Side-chain swaps in a nanobody modelled against a DUF1653 domain-containing protein

A glutamine on a strand of the target, a bacterial DUF1653 domain-containing protein, marked the place where two loops of a 126-residue nanobody met. Around it lay a surface rich in isoleucine and leucine, bordered by a charged helical segment and polar loops. All structures and effects described here were predicted by computation, and none was checked by experiment.

Target sequence: MDRDLRPGDIVRNFKRETVHPDSDLYLYQIIAFATHSETNEKLVIYQALYRPFGVWARPYDMFMSEVDREKYPEISQRYRFEKIEN

Starting nanobody: QVQLVESGGALVQPGGSLRLSCAASGFTSSIVEMRWYRQAPGKEREWVAAILLPAGITTYEDSVKGRFTISRDDARNTVYLQMNSLKPEDTAVYYCAAKAIVGSSSSGRPTVKQHWGQGTQVTVSS

Backbone model:
């Protein structure tokens, strides 16, 4: 499935299912897409919406990948990061 | 209670400048983006500019690039729209909008909710 993410989109990591829903834990904002200067790999640049608001980079394909069902059989979320609805 | 209050709208001559303000209050969750929209008489509301928070990354609709600047004052929870080189086609009611995360109830997923201000009138005319 072609998931079209844009800067500004808010995503949740699948581990959010393991925390209280009243917090911003495991929520991130996509802030940019980048090209890794040495490997030419597309990267997602995203920022945690919880303290200390760290900025992270992850290869695009890994960012878009599905949850490992063998490692996390109890998780209901399909993708490791999913856009939250308006 | 959540509130967005716009100010700064006025009548100006073509080529003039204005600075709009949008003050946010009453938000209990993180604001992740603030936007300016405008609506001219008889037209649909259109997006003008946005700023991502806390990152501070800005984007603009093509017709205002180079003329309008969105900025923020984190200490006052306020966003500004500096409008330069104003044209008659910029005449509109300008609306501030804020997207905030609603920490969904214990049974639901978190959502993003957009809140609107009441608007401020900008008129560009000789």
């Amino acid at each position: 499935m072609d998931r079209d993410l844009r800067p500004g989109d808010i995503v949740r990591n699948f581990k959010r299912e393991t925390v209280h829903p009243d917090s911003d834990l495991y929520l991130y904002q996509i802030i940019a897409f980048a090209t890794h200067s040495e490997t030419n790999e597309k990267l997602v640049i995203y920022q945690a919406l919880y303290r200390p608001f760290g900025v992270w980079a992850r290869p695009y394909d890994m960012f878009m990948s599905e949850v490992d069902r063998e490692k996390y059989p109890e998780i209901s979320q399909r993708y490791r990061f999913e856009k939250i609805e308006n | 209670q959540v509130q967005l209050v716009e100010s700064g709208g006025a009548l100006v001559q073509p080529g003039g400048s204005l600075r709009l303000s949008c003050a946010a209050s009453g938000f209990t969750s993180s604001i992740v983006e603030m936007r300016w929209y405008r609506q001219a008489p008889g037209k649909e509301r259109e997006w003008v500019a946005a700023i991502l928070l806390p990152a501070g990354i800005t984007t603009y609709e093509d017709s205002v690039k180079g003329r309008f600047t969105i900025s923020r004052d984190d200490a006052r929870n306020t966003v500004y729209l500096q409008m330069n080189s104003l044209k008659p086609e910029d005449t509109a009611v300008y609306y501030c909008a804020a997207k905030a995360i609603v920490g969904s109830s214990s049974s639901g997923r978190p959502t993003v909710k957009q809140h609107w201000g009441q608007g401020t009138q900008v008129t560009v005319s000789s």

Residues are numbered sequentially along each chain, not by an antibody convention. In the starting model, binder S30 in CDR1 hydrogen-bonded to target D24, while V32 rested against target I10 and L49 and bonded through its backbone to the glutamine, Q29. In CDR2, L52 lay against target G8 and Q29, and I57 against target I31. In CDR3, I101 met target L27, P110 covered target R16, L27 and I84, and V112 sat on target I10 and I84. Binder R109 stood near the like-charged target R12. Each mutant was compared with the parent sequence, meaning the best design at that point.

The sequence containing V112N was predicted to bind the target much more loosely. Besides its isoleucine contacts, binder V112 had shared a main-chain hydrogen bond with target E85. The mutant could not be placed reliably, so its contacts were unknown. Asparagine is close to valine in size, but its amide needs polar partners, which the isoleucine side chains presumably could not supply. Valine was retained.

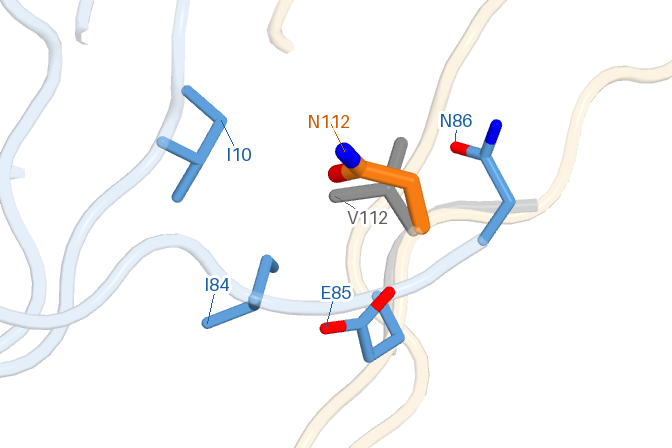
Binder swap V112N beside target I10, I84, E85 and N86, with the old side chain in gray, the new one in orange and target residues in blue. Here and below, any dashes link polar atoms that lie close in one sampled model; the discussion ignores those that don't recur across predictions.

Under L52F, modelled binding to the target was worse, and the swap was dropped. Binder L52 had fitted against target Q29 and G8, where the lack of a side chain allows a close approach to the backbone. No dependable arrangement emerged for the mutant. Phenylalanine is also hydrophobic, so its rigid ring may simply have been a poor match in shape.

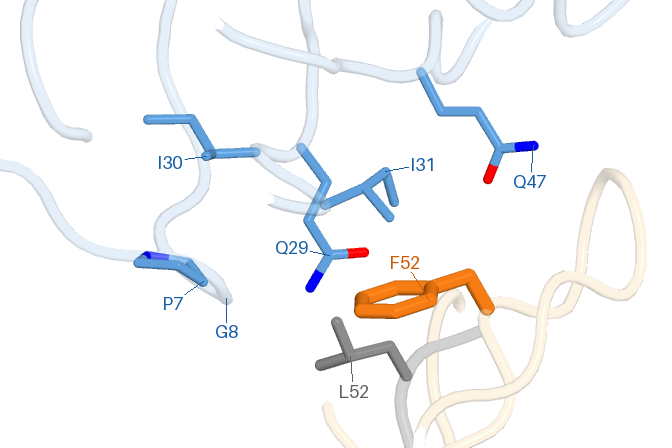
Binder swap L52F with target P7, G8, Q29, I30, I31 and Q47.

S106P counted as neutral for predicted binding. Binder S106 in CDR3 had no consistent partner, whereas the proline leaned against target H20. This contact with a target loop apparently added little, or was offset by the restriction proline places on the backbone. The parent sequence kept its serine.

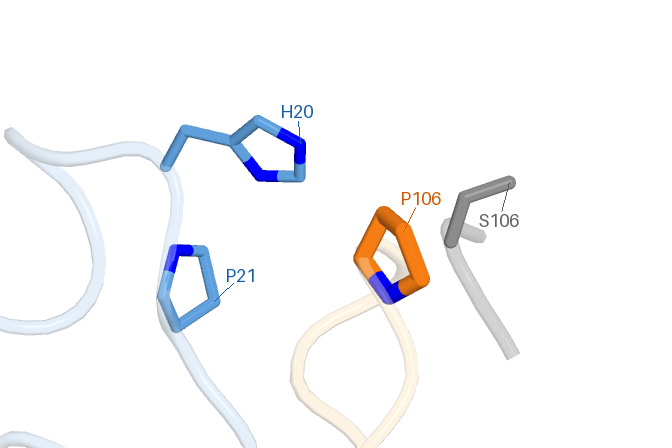
Binder swap S106P with target H20 and P21.

The computed effect of A55N and S104D on affinity was strongly detrimental. In the parent sequence, A55 in CDR2 only grazed target I31 and Q47, and S104 in CDR3 only grazed target P21. The mutant's position on the target was uncertain. Added bulk at 55 or a negative charge near the target loop carrying D22 and D24 could have been responsible, but the swaps were not separated. Neither was kept.

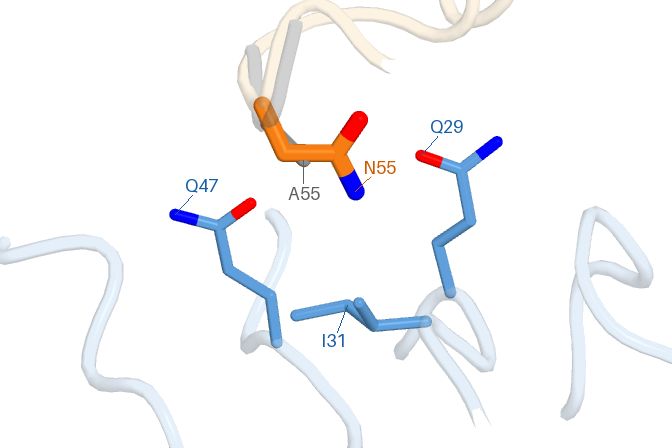
Binder swap A55N with target Q29, I31 and Q47.

Once R109W was introduced, the predicted interaction weakened. Removing the positive charge beside target R12 might have been expected to relieve repulsion, yet the mutant gave no trustworthy complex. A bulky indole may have suited this polar region less well than a long, flexible arginine, which stayed in place.

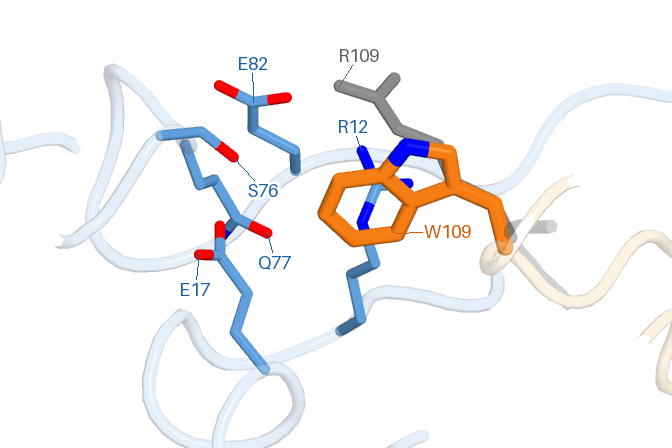
Binder swap R109W with target R12, E17, S76, Q77 and E82.

For the binder carrying L53Y, modelled association was strongly disfavored relative to the parent sequence. L53 in CDR2 had made only glancing contact with target Q29, and the tyrosine's contacts could not be established. So slight a contact did not explain so large a loss, although the leucine may have helped to shape the loop. The swap was discarded.

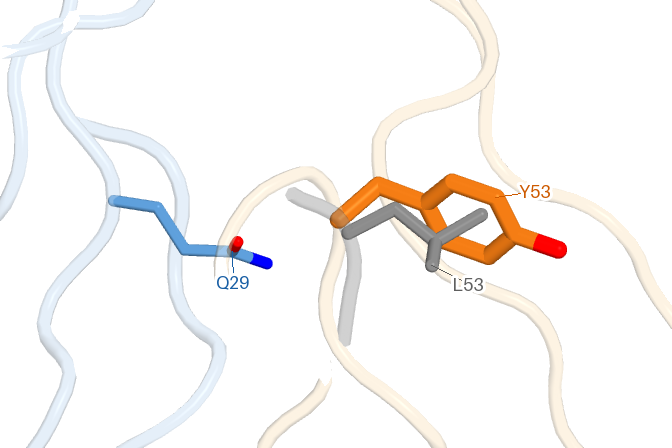
Binder swap L53Y with target Q29.

The sequence containing E33L and S105G was expected to bind more loosely. Binder E33 in CDR1 had no lasting contact with the target, and S105 in CDR3 merely brushed target P21. The mutant's binding mode was unresolved. Losing a charge or making CDR3 more flexible could each have contributed, and both swaps were left behind.

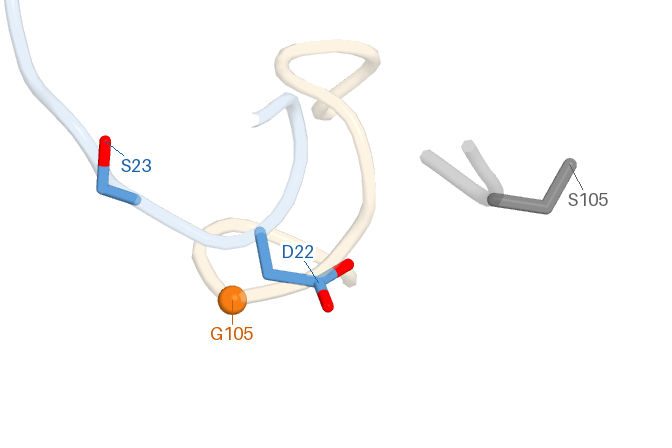
Binder swap S105G, with the mutant laid onto the earlier design's pose, near target D22 and S23.

Under T111K, predicted binding was better. Binder T111 in CDR3 had only skimmed target I84 and E85, whereas the lysine lay against N86, the last residue of the target chain. Its greater reach, and perhaps its positive charge near this acidic end, could account for the gain. This mutant became the parent sequence.

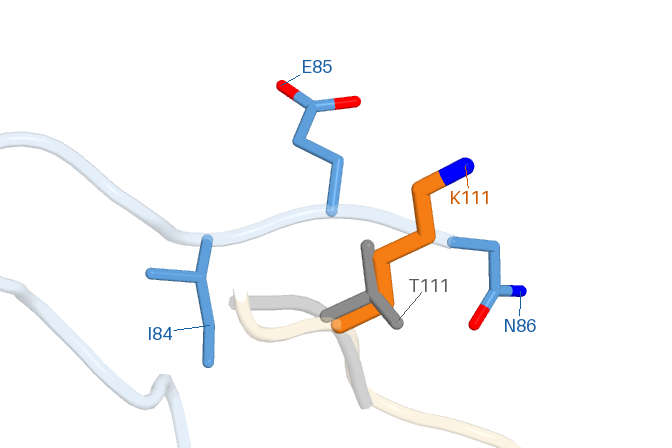
Binder swap T111K with target I84, E85 and N86.

L52I amounted to a heavy loss for modelled binding and was rejected. In the current parent, binder L52 nestled against target G8, Q29 and I31, but the mutant could not be positioned with confidence. Isoleucine matches leucine in size and branches closer to the backbone, which suggested that this position was sensitive to shape.

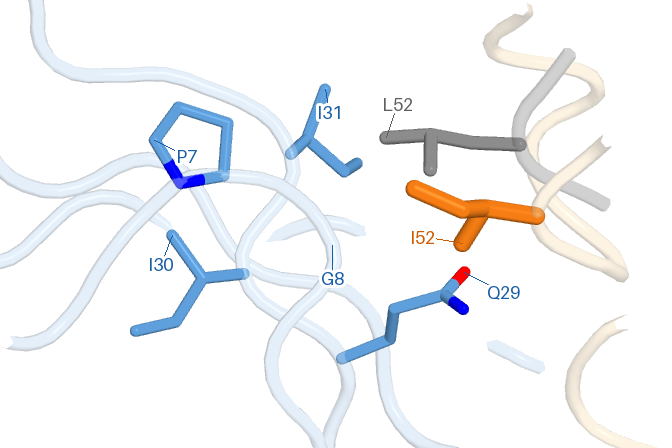
Binder swap L52I with target P7, G8, Q29, I30 and I31.

The expected effect of S105F and S106W on affinity was detrimental. Both binder serines had lightly touched target P21, and S105 also reached D22. Neither aromatic replacement found a steady partner, so the pair probably left hydrophobic surface exposed beside a polar target loop. Their separate effects were unknown, and both serines remained.

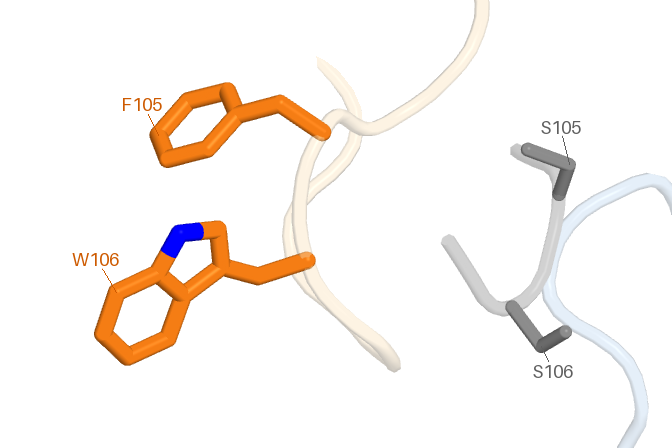
Binder swaps S105F and S106W, with the old binder laid onto the new pose and no target residue close enough to be drawn.

Once L52M was introduced, the computed interaction weakened sharply. No reliable model showed whether methionine preserved the contacts with target G8, Q29 and I31. With aromatic, beta-branched and unbranched replacements all faring worse, hydrophobicity alone seemed insufficient, and leucine was kept.

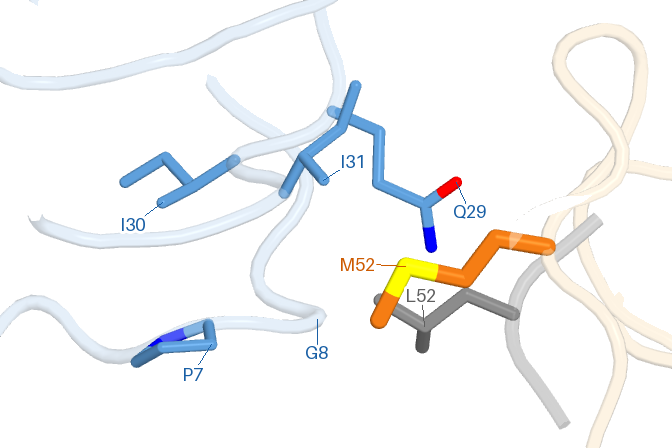
Binder swap L52M with target P7, G8, Q29, I30 and I31.

For the binder carrying R109W, now alongside K111, predicted association was strongly disfavored relative to the parent sequence. Binder R109 had still been close to target R12, and the tryptophan mutant again lacked a well-defined placement. The repeat suggested that this arginine offered more than the nearby like charge cost, and it was again retained.

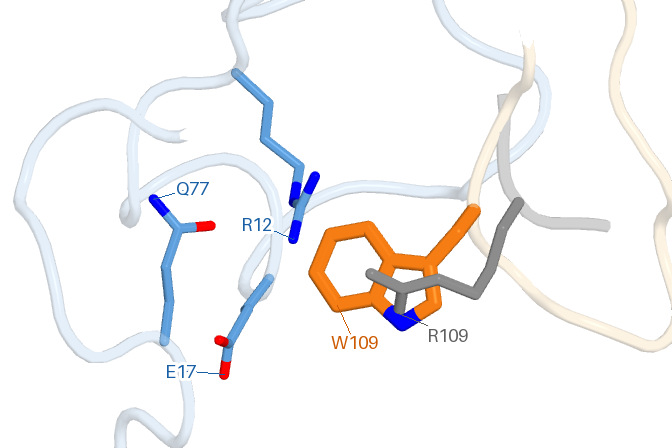
Binder swap R109W with target R12, E17 and Q77.

The sequence containing A55S bound the target more tightly in the model and became the parent sequence. Where alanine had scarcely reached target I31 and Q47, binder S55 hydrogen-bonded to Q47 through its backbone. Relative to the preceding parent, binder P54 also gained contact with target Q47, and I57 with target I31. Because the new bond came from the main chain, serine probably acted by settling CDR2 against the target.

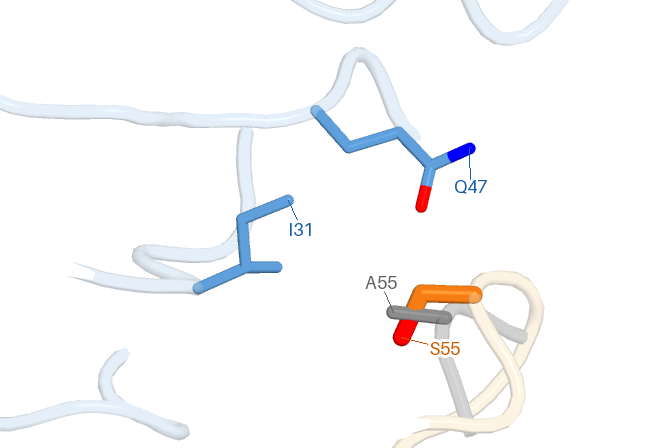
Binder swap A55S with target I31 and Q47.

Under S55G, computed binding was far worse, so serine stayed. Glycine could in principle make the same backbone bond to target Q47, but no convincing complex was obtained. Its extra freedom may have loosened CDR2, consistent with a need for a small side chain that supports the loop's shape.

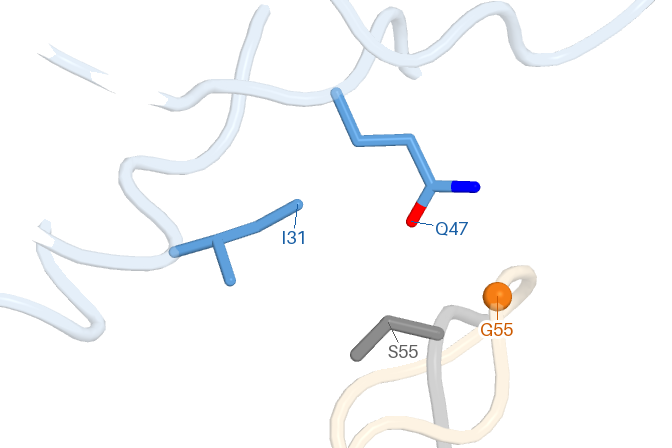
Binder swap S55G with target I31 and Q47.

G108R together with the reversion K111T was a winner for predicted binding, and both were carried forward. Binder G108 had lacked a stable contact. The arginine lay along target E17 and P21, hydrogen-bonded to the main chain of target E17 and V19, and bonded through its own backbone to target R16. Nearby, binder S107 gained a backbone bond to target R16, while binder R109 settled against target R12 and formed a salt bridge with target E17. The restored T111 rested on target E85 and N86, where K111 had by then only brushed I84, E85 and N86. The new network suggested a role for R108, although neither swap was tested alone in this parent.

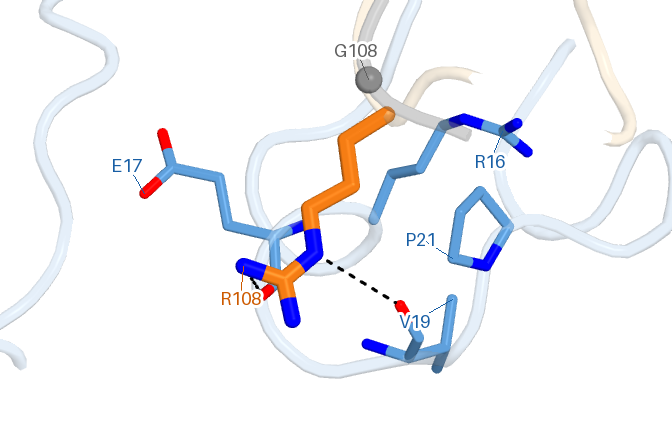
Binder swap G108R with target R16, E17, V19 and P21.

The modelled effect of T111A on affinity was severely detrimental. Threonine's fit against target E85 and N86 gave way to marginal contact with I84 and E85. Farther along the loop, binder S104 lost its hydrogen bonds to target R16 and D24, and S105 lost contact with target D22. Alanine was perhaps too short to brace CDR3 against the end of the target, which threonine and lysine could both reach. Threonine was kept.

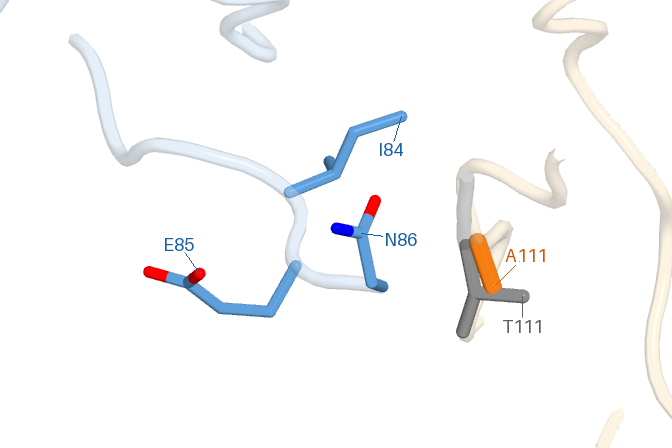
Binder swap T111A with target I84, E85 and N86.

Once I57V was introduced, the predicted interaction persisted essentially unaltered. The shorter side chain no longer met target I31 consistently, while binder V112 regained its main-chain hydrogen bond with target E85. Either the lost contact mattered little or the changes balanced. The parent sequence was not replaced.

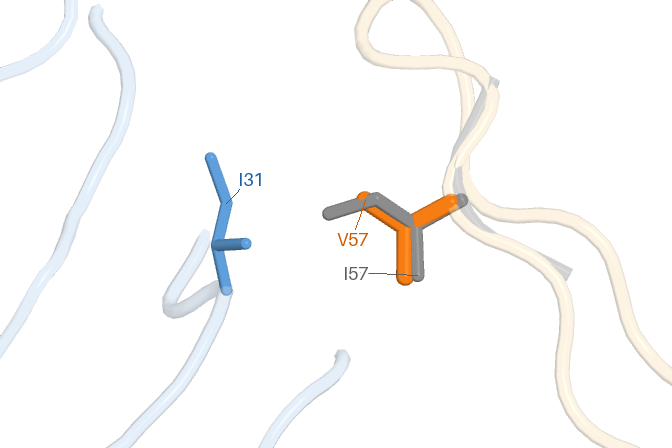
Binder swap I57V with target I31.

The best design overall was the G108R, K111T mutant, which differed from the start only by A55S and G108R. It was predicted to bind far better than the starting nanobody, and its interface was modelled with confidence.

Final nanobody: QVQLVESGGALVQPGGSLRLSCAASGFTSSIVEMRWYRQAPGKEREWVAAILLPSGITTYEDSVKGRFTISRDDARNTVYLQMNSLKPEDTAVYYCAAKAIVGSSSSRRPTVKQHWGQGTQVTVSS

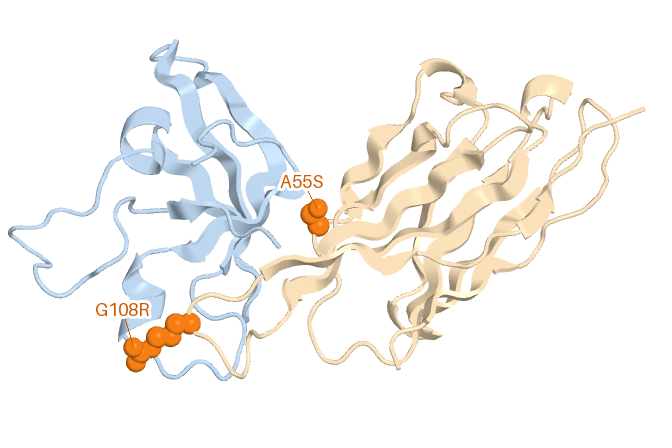
The whole final complex, with the target in pale blue, the binder in pale orange and the side chains changed by A55S and G108R as orange spheres.

Taken together, the predictions favored nonpolar binder side chains over the target's strands: V32 and V112 on I10, V112 also on I84, I101 and P110 on L27, and specifically leucine at 52 against G8 and Q29. In CDR2 they also favored keeping L53 and placing a small serine at 55 beside target Q47, while position 57 accepted isoleucine or valine. Along the polar border they favored binder arginines at 108 and 109 around target E17, serines at 30 and 104 bonding to target D24, and a side chain at 111 able to reach target N86. They disfavored a polar amide at 112, differently shaped hydrophobes at 52, tyrosine at 53, glycine at 55, tryptophan at 109 and alanine at 111. The pairs A55N with S104D, E33L with S105G, and S105F with S106W were also predicted to be best avoided, though their members were never tested singly.